Q: What chemical problem does this site pose for a small helical binder?

A: The target is a surface-adhesin protein E-like domain protein from the OM43 clade. Its site mixes greasy residues (F61, I62, F112, I113) with acids (D29, E74, E111, D115, D117, E120) and polar groups such as N64 and Y92. A binder must cover the grease while giving the charges and polar groups suitable partners. The structures, gains, losses and ties discussed here are all computed, not measured.

Q: These are the sequences I'm starting from.
Target: MILRTLIFCFTLLSISAHAEFEFVTTNEDLDEIYFIDLSTLDILKNDHKTVQVLINYQNGFITNNSTVAFSALEENIYDCNKDTIENNFIEYYSETNARGDMVYKNDELSEFIVDFDSPEYRIKEKICN
Starting binder: MPEVERDEAERLFYKYVDEGDVEKIAEAIEQVMRHPGSNEKAYRIMARKIRKAGVDPEAVLAKLGERNEELERFMRLALGLA

Predicted structure:
């Protein structure tokens, strides 16, 4: 409630409808920068939470259809009691911060186990605690 | 929900990466990716673990290519070696 308003105030004057991404972590190679949009945080049953995640690829990422993306926007469901995540969709964009063209999208549901020192686990720790 | 034996395949992947067993890593990747709902995020998560563990990514790709050329191609992309 109040916390979201404070973060939103910094961006309200510029772009009223855009997502509010908060930095969380990087990968070990420092070429993937992970942000979350807390305005998309939703609390589900059985201690599950969902949030949208922005990833900026500092050196670009080649997608499965051979296009070059500089960011991805994905929505994940986190089980706060386990080390698994589910992914609802991934959209890849030609520019950082989910800007430019969407060059590839996968919206098949998927599920992964993540280890404790991964960016995904760091995001889980941030939204579940 | 039938779930996913995929959890077991992913745990085997992590185990074999920690052991550095390239052939079993390739086998585990194949087992993970045969399950419905595997996508490029799975490739990216596995690629990141391979690099972090210091396992030779080209050795993994070579074994993976012996099993399935498409898996080798997507894993190569996820490893940033394309």
The starting binder is the first incumbent. Would you tell me where R44Q + R51G stands relative to it in terms of binding the target? Both positions are on binder helix 3.

A: Behind it, by prediction, so the incumbent stays. The binder's R44 hydrogen-bonds to target Y57 and Y92 and lies against F61. Q44 keeps F61 and Y92 but loses Y57. R51 forms a salt bridge with target D29, and G51 has no steady contact. Losing that positive charge may contribute, but the pair can't be separated.

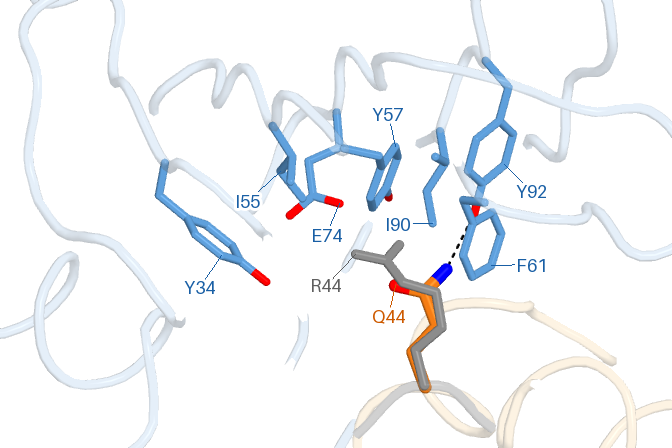
Close-up of R44Q, with the old side chain in gray, the new one in orange and target residues including Y57, F61 and Y92 in blue. In every panel, a dashed line is a polar contact in that particular model; the text follows the consensus of the predictions, so the two can differ.

Q: Does the I45Y + R51L candidate represent an improvement in binding to the target? I45 is also on helix 3.

A: No, a predicted regression; the incumbent is unchanged. In the incumbent, the binder's I45 rests on target F112 and R51 pairs with D29. The model can't place either new side chain reliably, so the new contacts can't be read. L51 certainly gives up the charge that answers D29, while Y45 is bulkier than isoleucine. Either could matter.

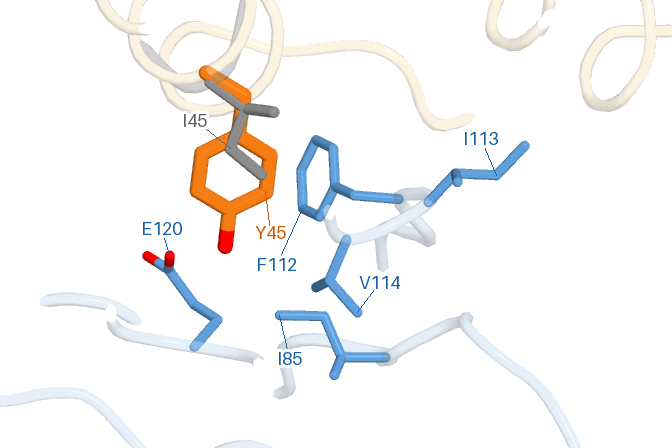
Close-up of I45Y beside target residues F112, I113 and E120.

Q: Any binding benefit from V32I, on helix 2?

A: Yes, a predicted benefit, and I32 joins the incumbent. The binder's V32 has no steady contact with the target, whereas I32 reaches F112. The likely reason is size: one more carbon extends a greasy side chain towards a greasy ring. The binder's D7 loses its contact with target I113, which evidently doesn't cancel the gain.

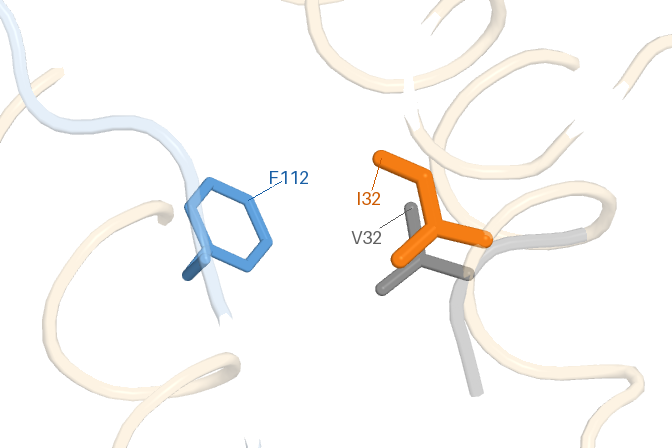
Close-up of V32I and target residue F112.

Q: I'd welcome your opinion on whether E40F pushes the binder's affinity up or down. It puts an aromatic ring at the start of helix 3.

A: Down, and by a large margin in the predictions, so E40 stays. The binder's E40 hydrogen-bonds to target Y92 and packs against Y92 and N64. F40 sits on F61 and N64 instead, and its side chain can't hydrogen-bond. Losing that polar link is a plausible cause. R48 and R51 pick up new contacts around target N27, D29 and L30, but these don't rescue the candidate.

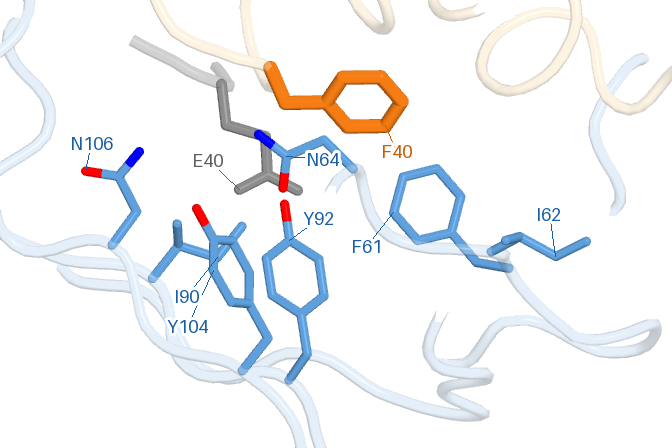
Close-up of E40F among target residues F61, N64 and Y92.

Q: Where does R6E, a charge reversal on helix 1, stand relative to the incumbent?

A: Level with it, by prediction, so it isn't carried forward. The binder's R6 hydrogen-bonds to the backbone of target E111. E6 gives that up and only grazes I113. The contacts alone would suggest a loss, so the R6 bond probably contributes little here.

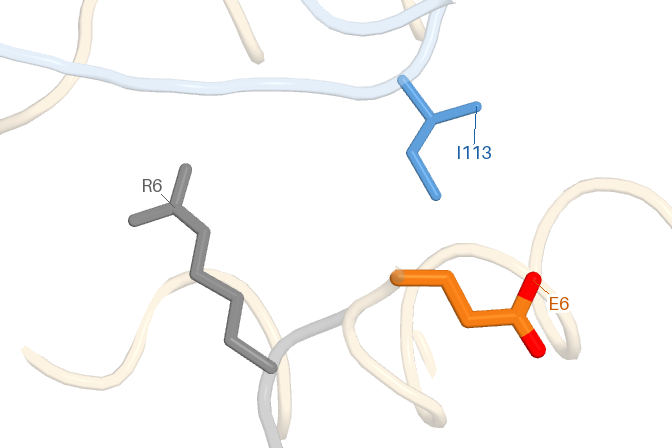
Close-up of R6E near target residue I113, with the old binder laid onto the new pose.

Q: Does E40Y + F74Y represent an improvement? It gives position 40 a ring with a hydroxyl, and adds a hydroxyl to F74 on helix 5.

A: No, a large predicted regression, and the incumbent holds. In the incumbent, the binder's E40 bonds to target Y92, while F74 packs on N64. Neither tyrosine gets a dependable placement, so their contacts can't explain the drop. Replacing E40 removes a negative charge, as E40F does, but F74Y may share the blame.

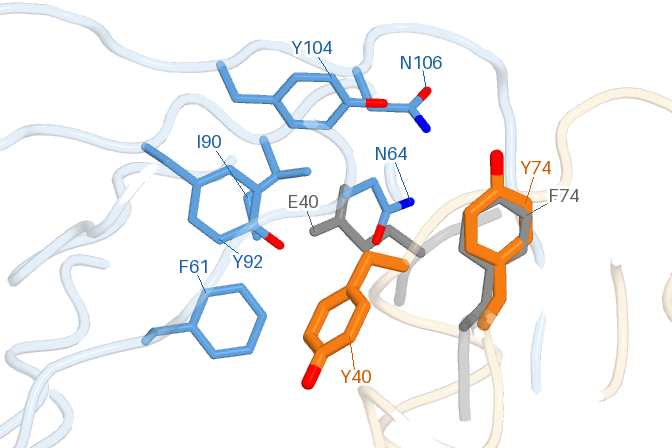
Close-up of E40Y and F74Y near target residues F61, N64 and Y92.

Q: Any binding benefit from P36N, near the end of helix 2?

A: Yes, a predicted benefit, and N36 is carried forward alongside I32. The binder's P36 makes no steady contact. N36 packs on target S110 and its side chain hydrogen-bonds to the backbone of E111. An amide can make that bond where proline's side chain can't, which probably helps. Nearby, the backbone of S38 now bonds to target N64 and N106, and R6 trades its hydrogen bond for a salt bridge with E111.

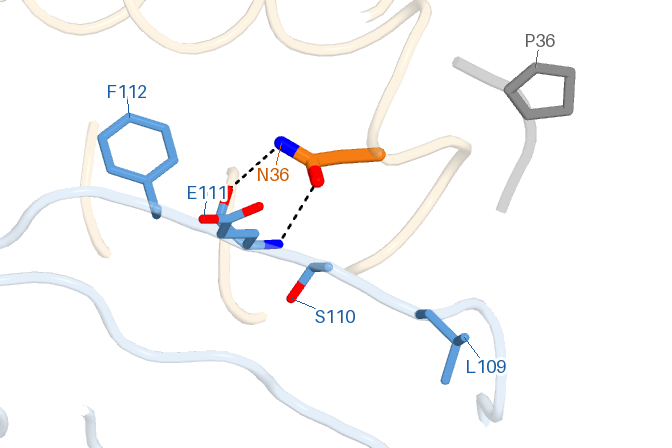
Close-up of P36N at target residues S110 and E111, with the old binder laid onto the new pose.

Q: Does S38N, in the loop before helix 3, push affinity up or down?

A: Neither direction, it seems from the predictions, so S38 remains. The binder's S38 bonds to target N64, N106 and E108 through its backbone, and to N106 and E108 through its side chain. N38 keeps only the backbone bond to N106. Elsewhere, N36 gains a hydrogen bond to S110 and G37 a backbone bond to L109, while N39 loses its bond to S110. These exchanges may roughly balance.

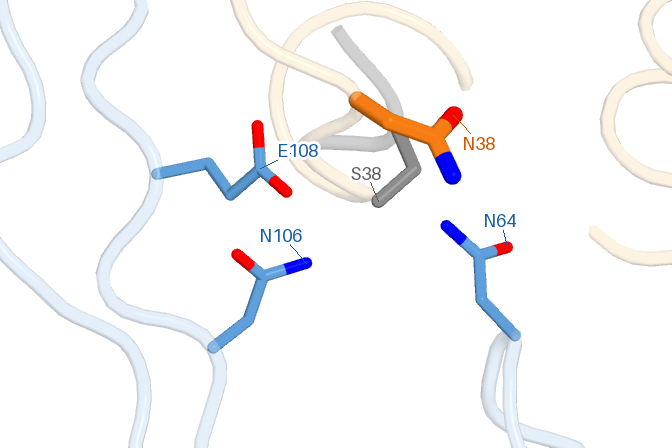
Close-up of S38N beside target residues N64, N106 and E108.

Q: With N36 in place, R6 has a salt bridge to lose. Where does R6E stand now?

A: Still level with the incumbent, in the predictions, and not adopted. The binder's R6 packs on and pairs with target E111, whereas E6 puts a like charge near it. R73 also loses a hydrogen bond to target S66. None of this explains a tie, unless the salt bridge is worth little in this setting.

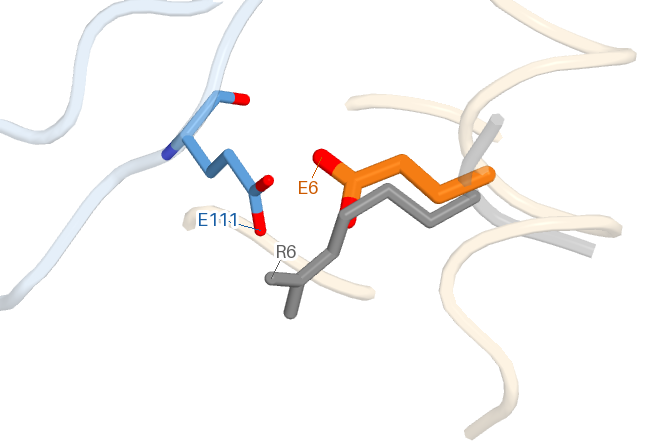
Close-up of R6E facing target residue E111.

Q: Does Y43N + R48F represent an improvement? Both lie on helix 3, and the second swaps a charge for an aromatic ring.

A: Yes, a predicted improvement, and both substitutions enter the incumbent. The binder's Y43 has no steady contact, and N43 merely brushes target N64. R48 packs on P119 and pairs with E120. F48 gives up that salt bridge but covers N27, D117, S118 and P119. Its broad greasy ring is the likelier contributor, though the pair isn't separated. Some contacts are lost too: I32 leaves F112 and N36 leaves S110.

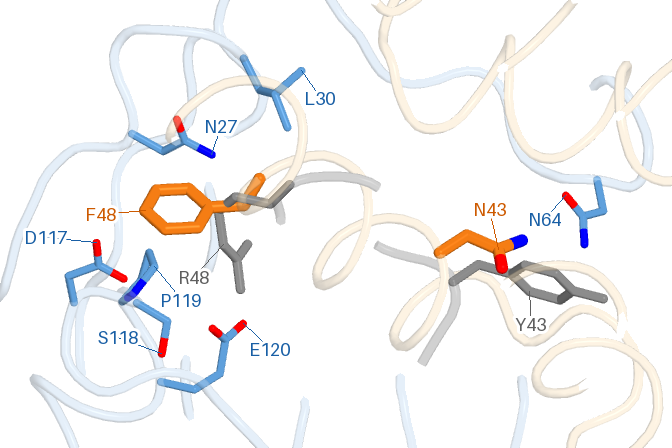
Close-up of Y43N and R48F near target residues N27, N64, D117 and P119.

Q: Any binding benefit from R6E + R73A, which trims an arginine on helix 5 as well?

A: None. It's a predicted liability, and the incumbent stays. The binder's R6 now bonds to the backbone of target E111 as well as pairing with its side chain; E6 scarcely meets it. R73 only skims N64 and S66, and A73 has no steady contact. Two positive charges disappear near an acidic target, a possible cause, but this candidate can't show which change matters.

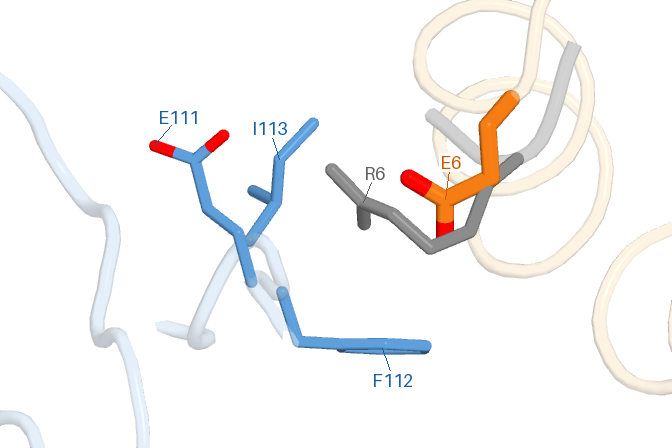
Close-up of R6E near target residues E111, F112 and I113.

Q: Does Y14F, which removes just a hydroxyl on helix 1, push affinity up or down?

A: Down, with a large predicted loss, so Y14 is kept. The binder's Y14 hydrogen-bonds to the backbone of target I113 and packs on I113, V114 and D115. F14 keeps its contact with I113 only. Phenylalanine is just as aromatic but has no hydroxyl to bond with, so the lost hydrogen bond is the natural suspect. New contacts from N39 and E40 don't make up for it.

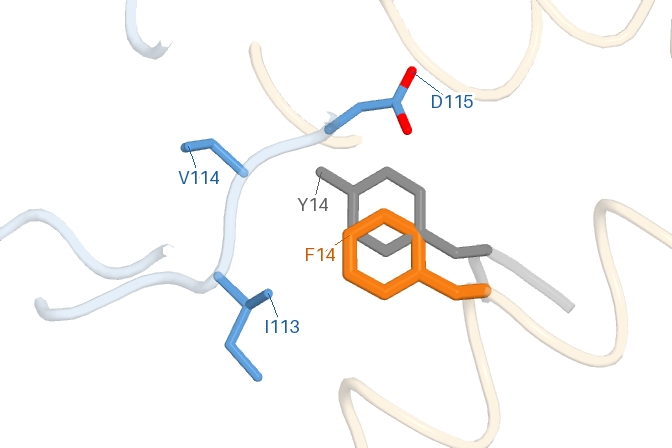
Close-up of Y14F against target residues I113, V114 and D115.

Q: Where does S38N stand against the incumbent that now carries F48?

A: Level with it, by prediction, and S38 stays. Before and after, the binder residue's backbone bonds to target N64. A bond made by the backbone can survive a change of side chain, which fits the tie.

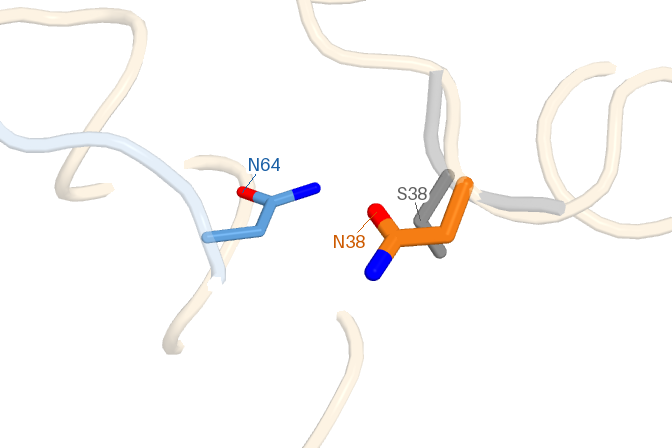
Close-up of S38N and target residue N64.

Q: Does L77M + L79M represent an improvement? Both swap one greasy side chain for another on helix 5.

A: No, a large predicted regression, and the incumbent is unchanged. The binder's L77 packs on target I62, whereas M77 shifts to N64. Position 79 grazes L30 either way. Losing a greasy partner at I62 may hurt, but with both leucines changed the cause stays open.

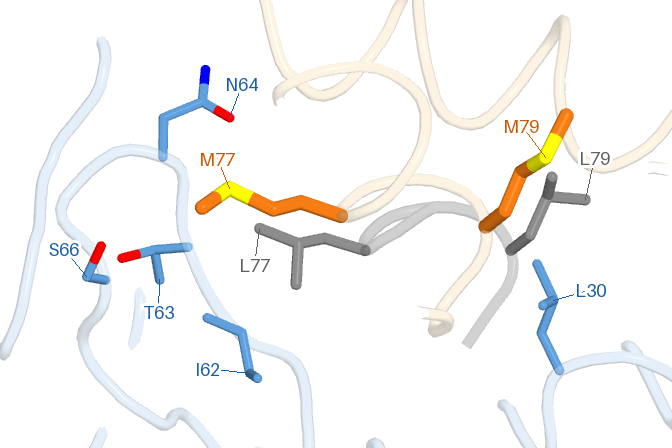
Close-up of L77M and L79M near target residues L30, I62 and N64.

Q: Any binding benefit from S38N + R73A?

A: No predicted benefit and no harm, so the incumbent stands. N38 keeps the backbone bond to target N64, and A73 loses only R73's light touch on N64 and S66. Nearby, the binder's E40 moves from F61 to Y92. Little of substance changes, which fits the tie.

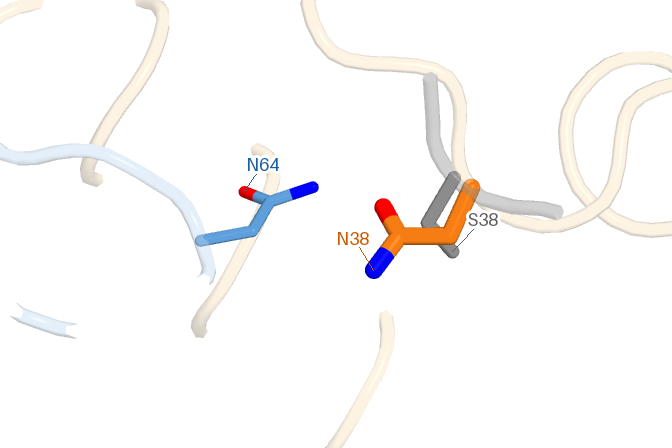
Close-up of S38N beside target residue N64.

Q: Does R44Y + K49D push affinity up or down? It removes one positive charge from helix 3 and reverses another.

A: Down, by a large predicted margin, so both originals remain. The binder's R44 now packs on target L30, E32 and F61 and pairs with E32, while K49 pairs with D115. The new side chains have no reliable placement. Still, D49 would bring a negative charge towards D115, so repulsion is a reasonable suspicion.

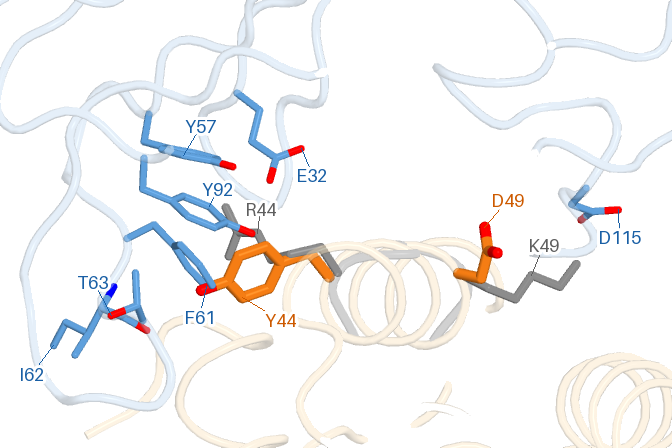
Close-up of R44Y and K49D near target residues E32, F61 and D115, with the variant laid onto the earlier design's pose.

Q: Where does K41R + F74I stand? The first keeps its charge on helix 3; the second replaces a ring on helix 5.

A: Far behind the incumbent, in the predictions, and not adopted. R41 keeps K41's salt bridges with target E74 and E120 and adds a hydrogen bond to Y34, but loses F112. F74 packs on N64, which I74 barely reaches. Y14 also loses V114. Since the charge is preserved, the damage probably lies in shape or packing, but which substitution causes it is unknown.

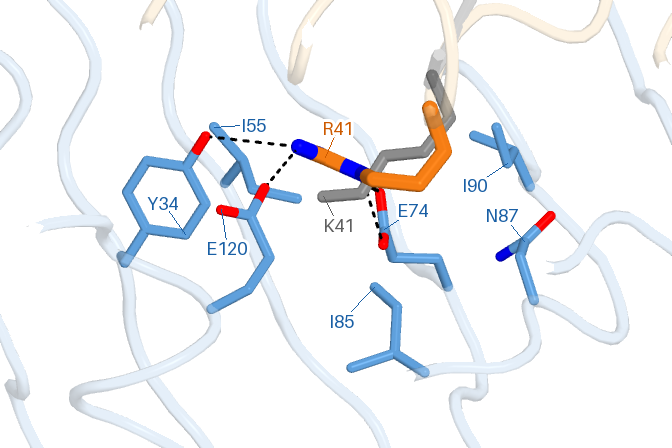
Close-up of K41R among target residues Y34, E74, I85 and E120.

Q: Which design stands at the end?

A: The incumbent carrying V32I + P36N + Y43N + R48F, predicted to be far better than the starting binder.
Final binder: MPEVERDEAERLFYKYVDEGDVEKIAEAIEQIMRHNGSNEKANRIMAFKIRKAGVDPEAVLAKLGERNEELERFMRLALGLA

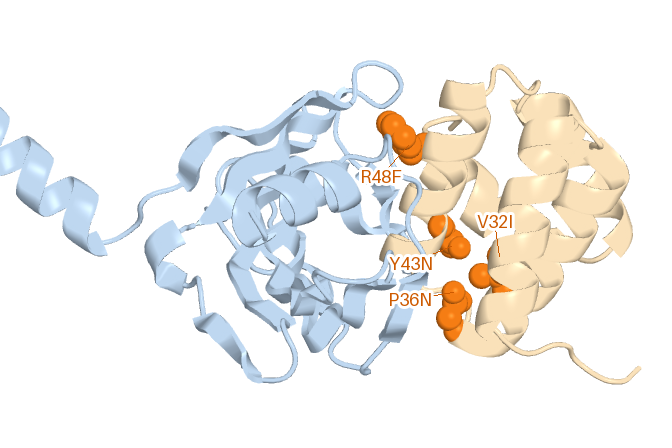
The whole final complex, with the target in pale blue, the binder in pale orange and the side chains that differ from the start as orange spheres.

Q: So what does this target want from a binder?

A: The predictions favor a tyrosine at binder position 14, where the hydroxyl meets the backbone of target I113; removing it alone is costly. They favor glutamate at 40, near F61, N64 and Y92, over the aromatic rings tried.

Along helix 3, positive side chains suit the acids: K41 faces E74 and E120, R44 faces E32, and K49 faces D115. Evidence for each is tentative, because their replacements were tested in pairs. The same caution covers I45 on F112, R51 by D29, F74 on N64 and L77 on I62: keep them unless a single substitution shows otherwise.

A broad ring at 48 seems to suit the surface around N27 and P119, though it arrived with N43. Isoleucine at 32 and asparagine at 36 each help when introduced, yet neither keeps a steady contact in the final model, so their lasting role is unclear.

Position 38 tolerates serine or asparagine. Position 6 tolerates glutamate when changed alone, but not alongside R73A in the later design. Above all, avoid stripping the hydroxyl from Y14 or replacing E40 with a greasy ring, and be wary of putting negative charge opposite D115.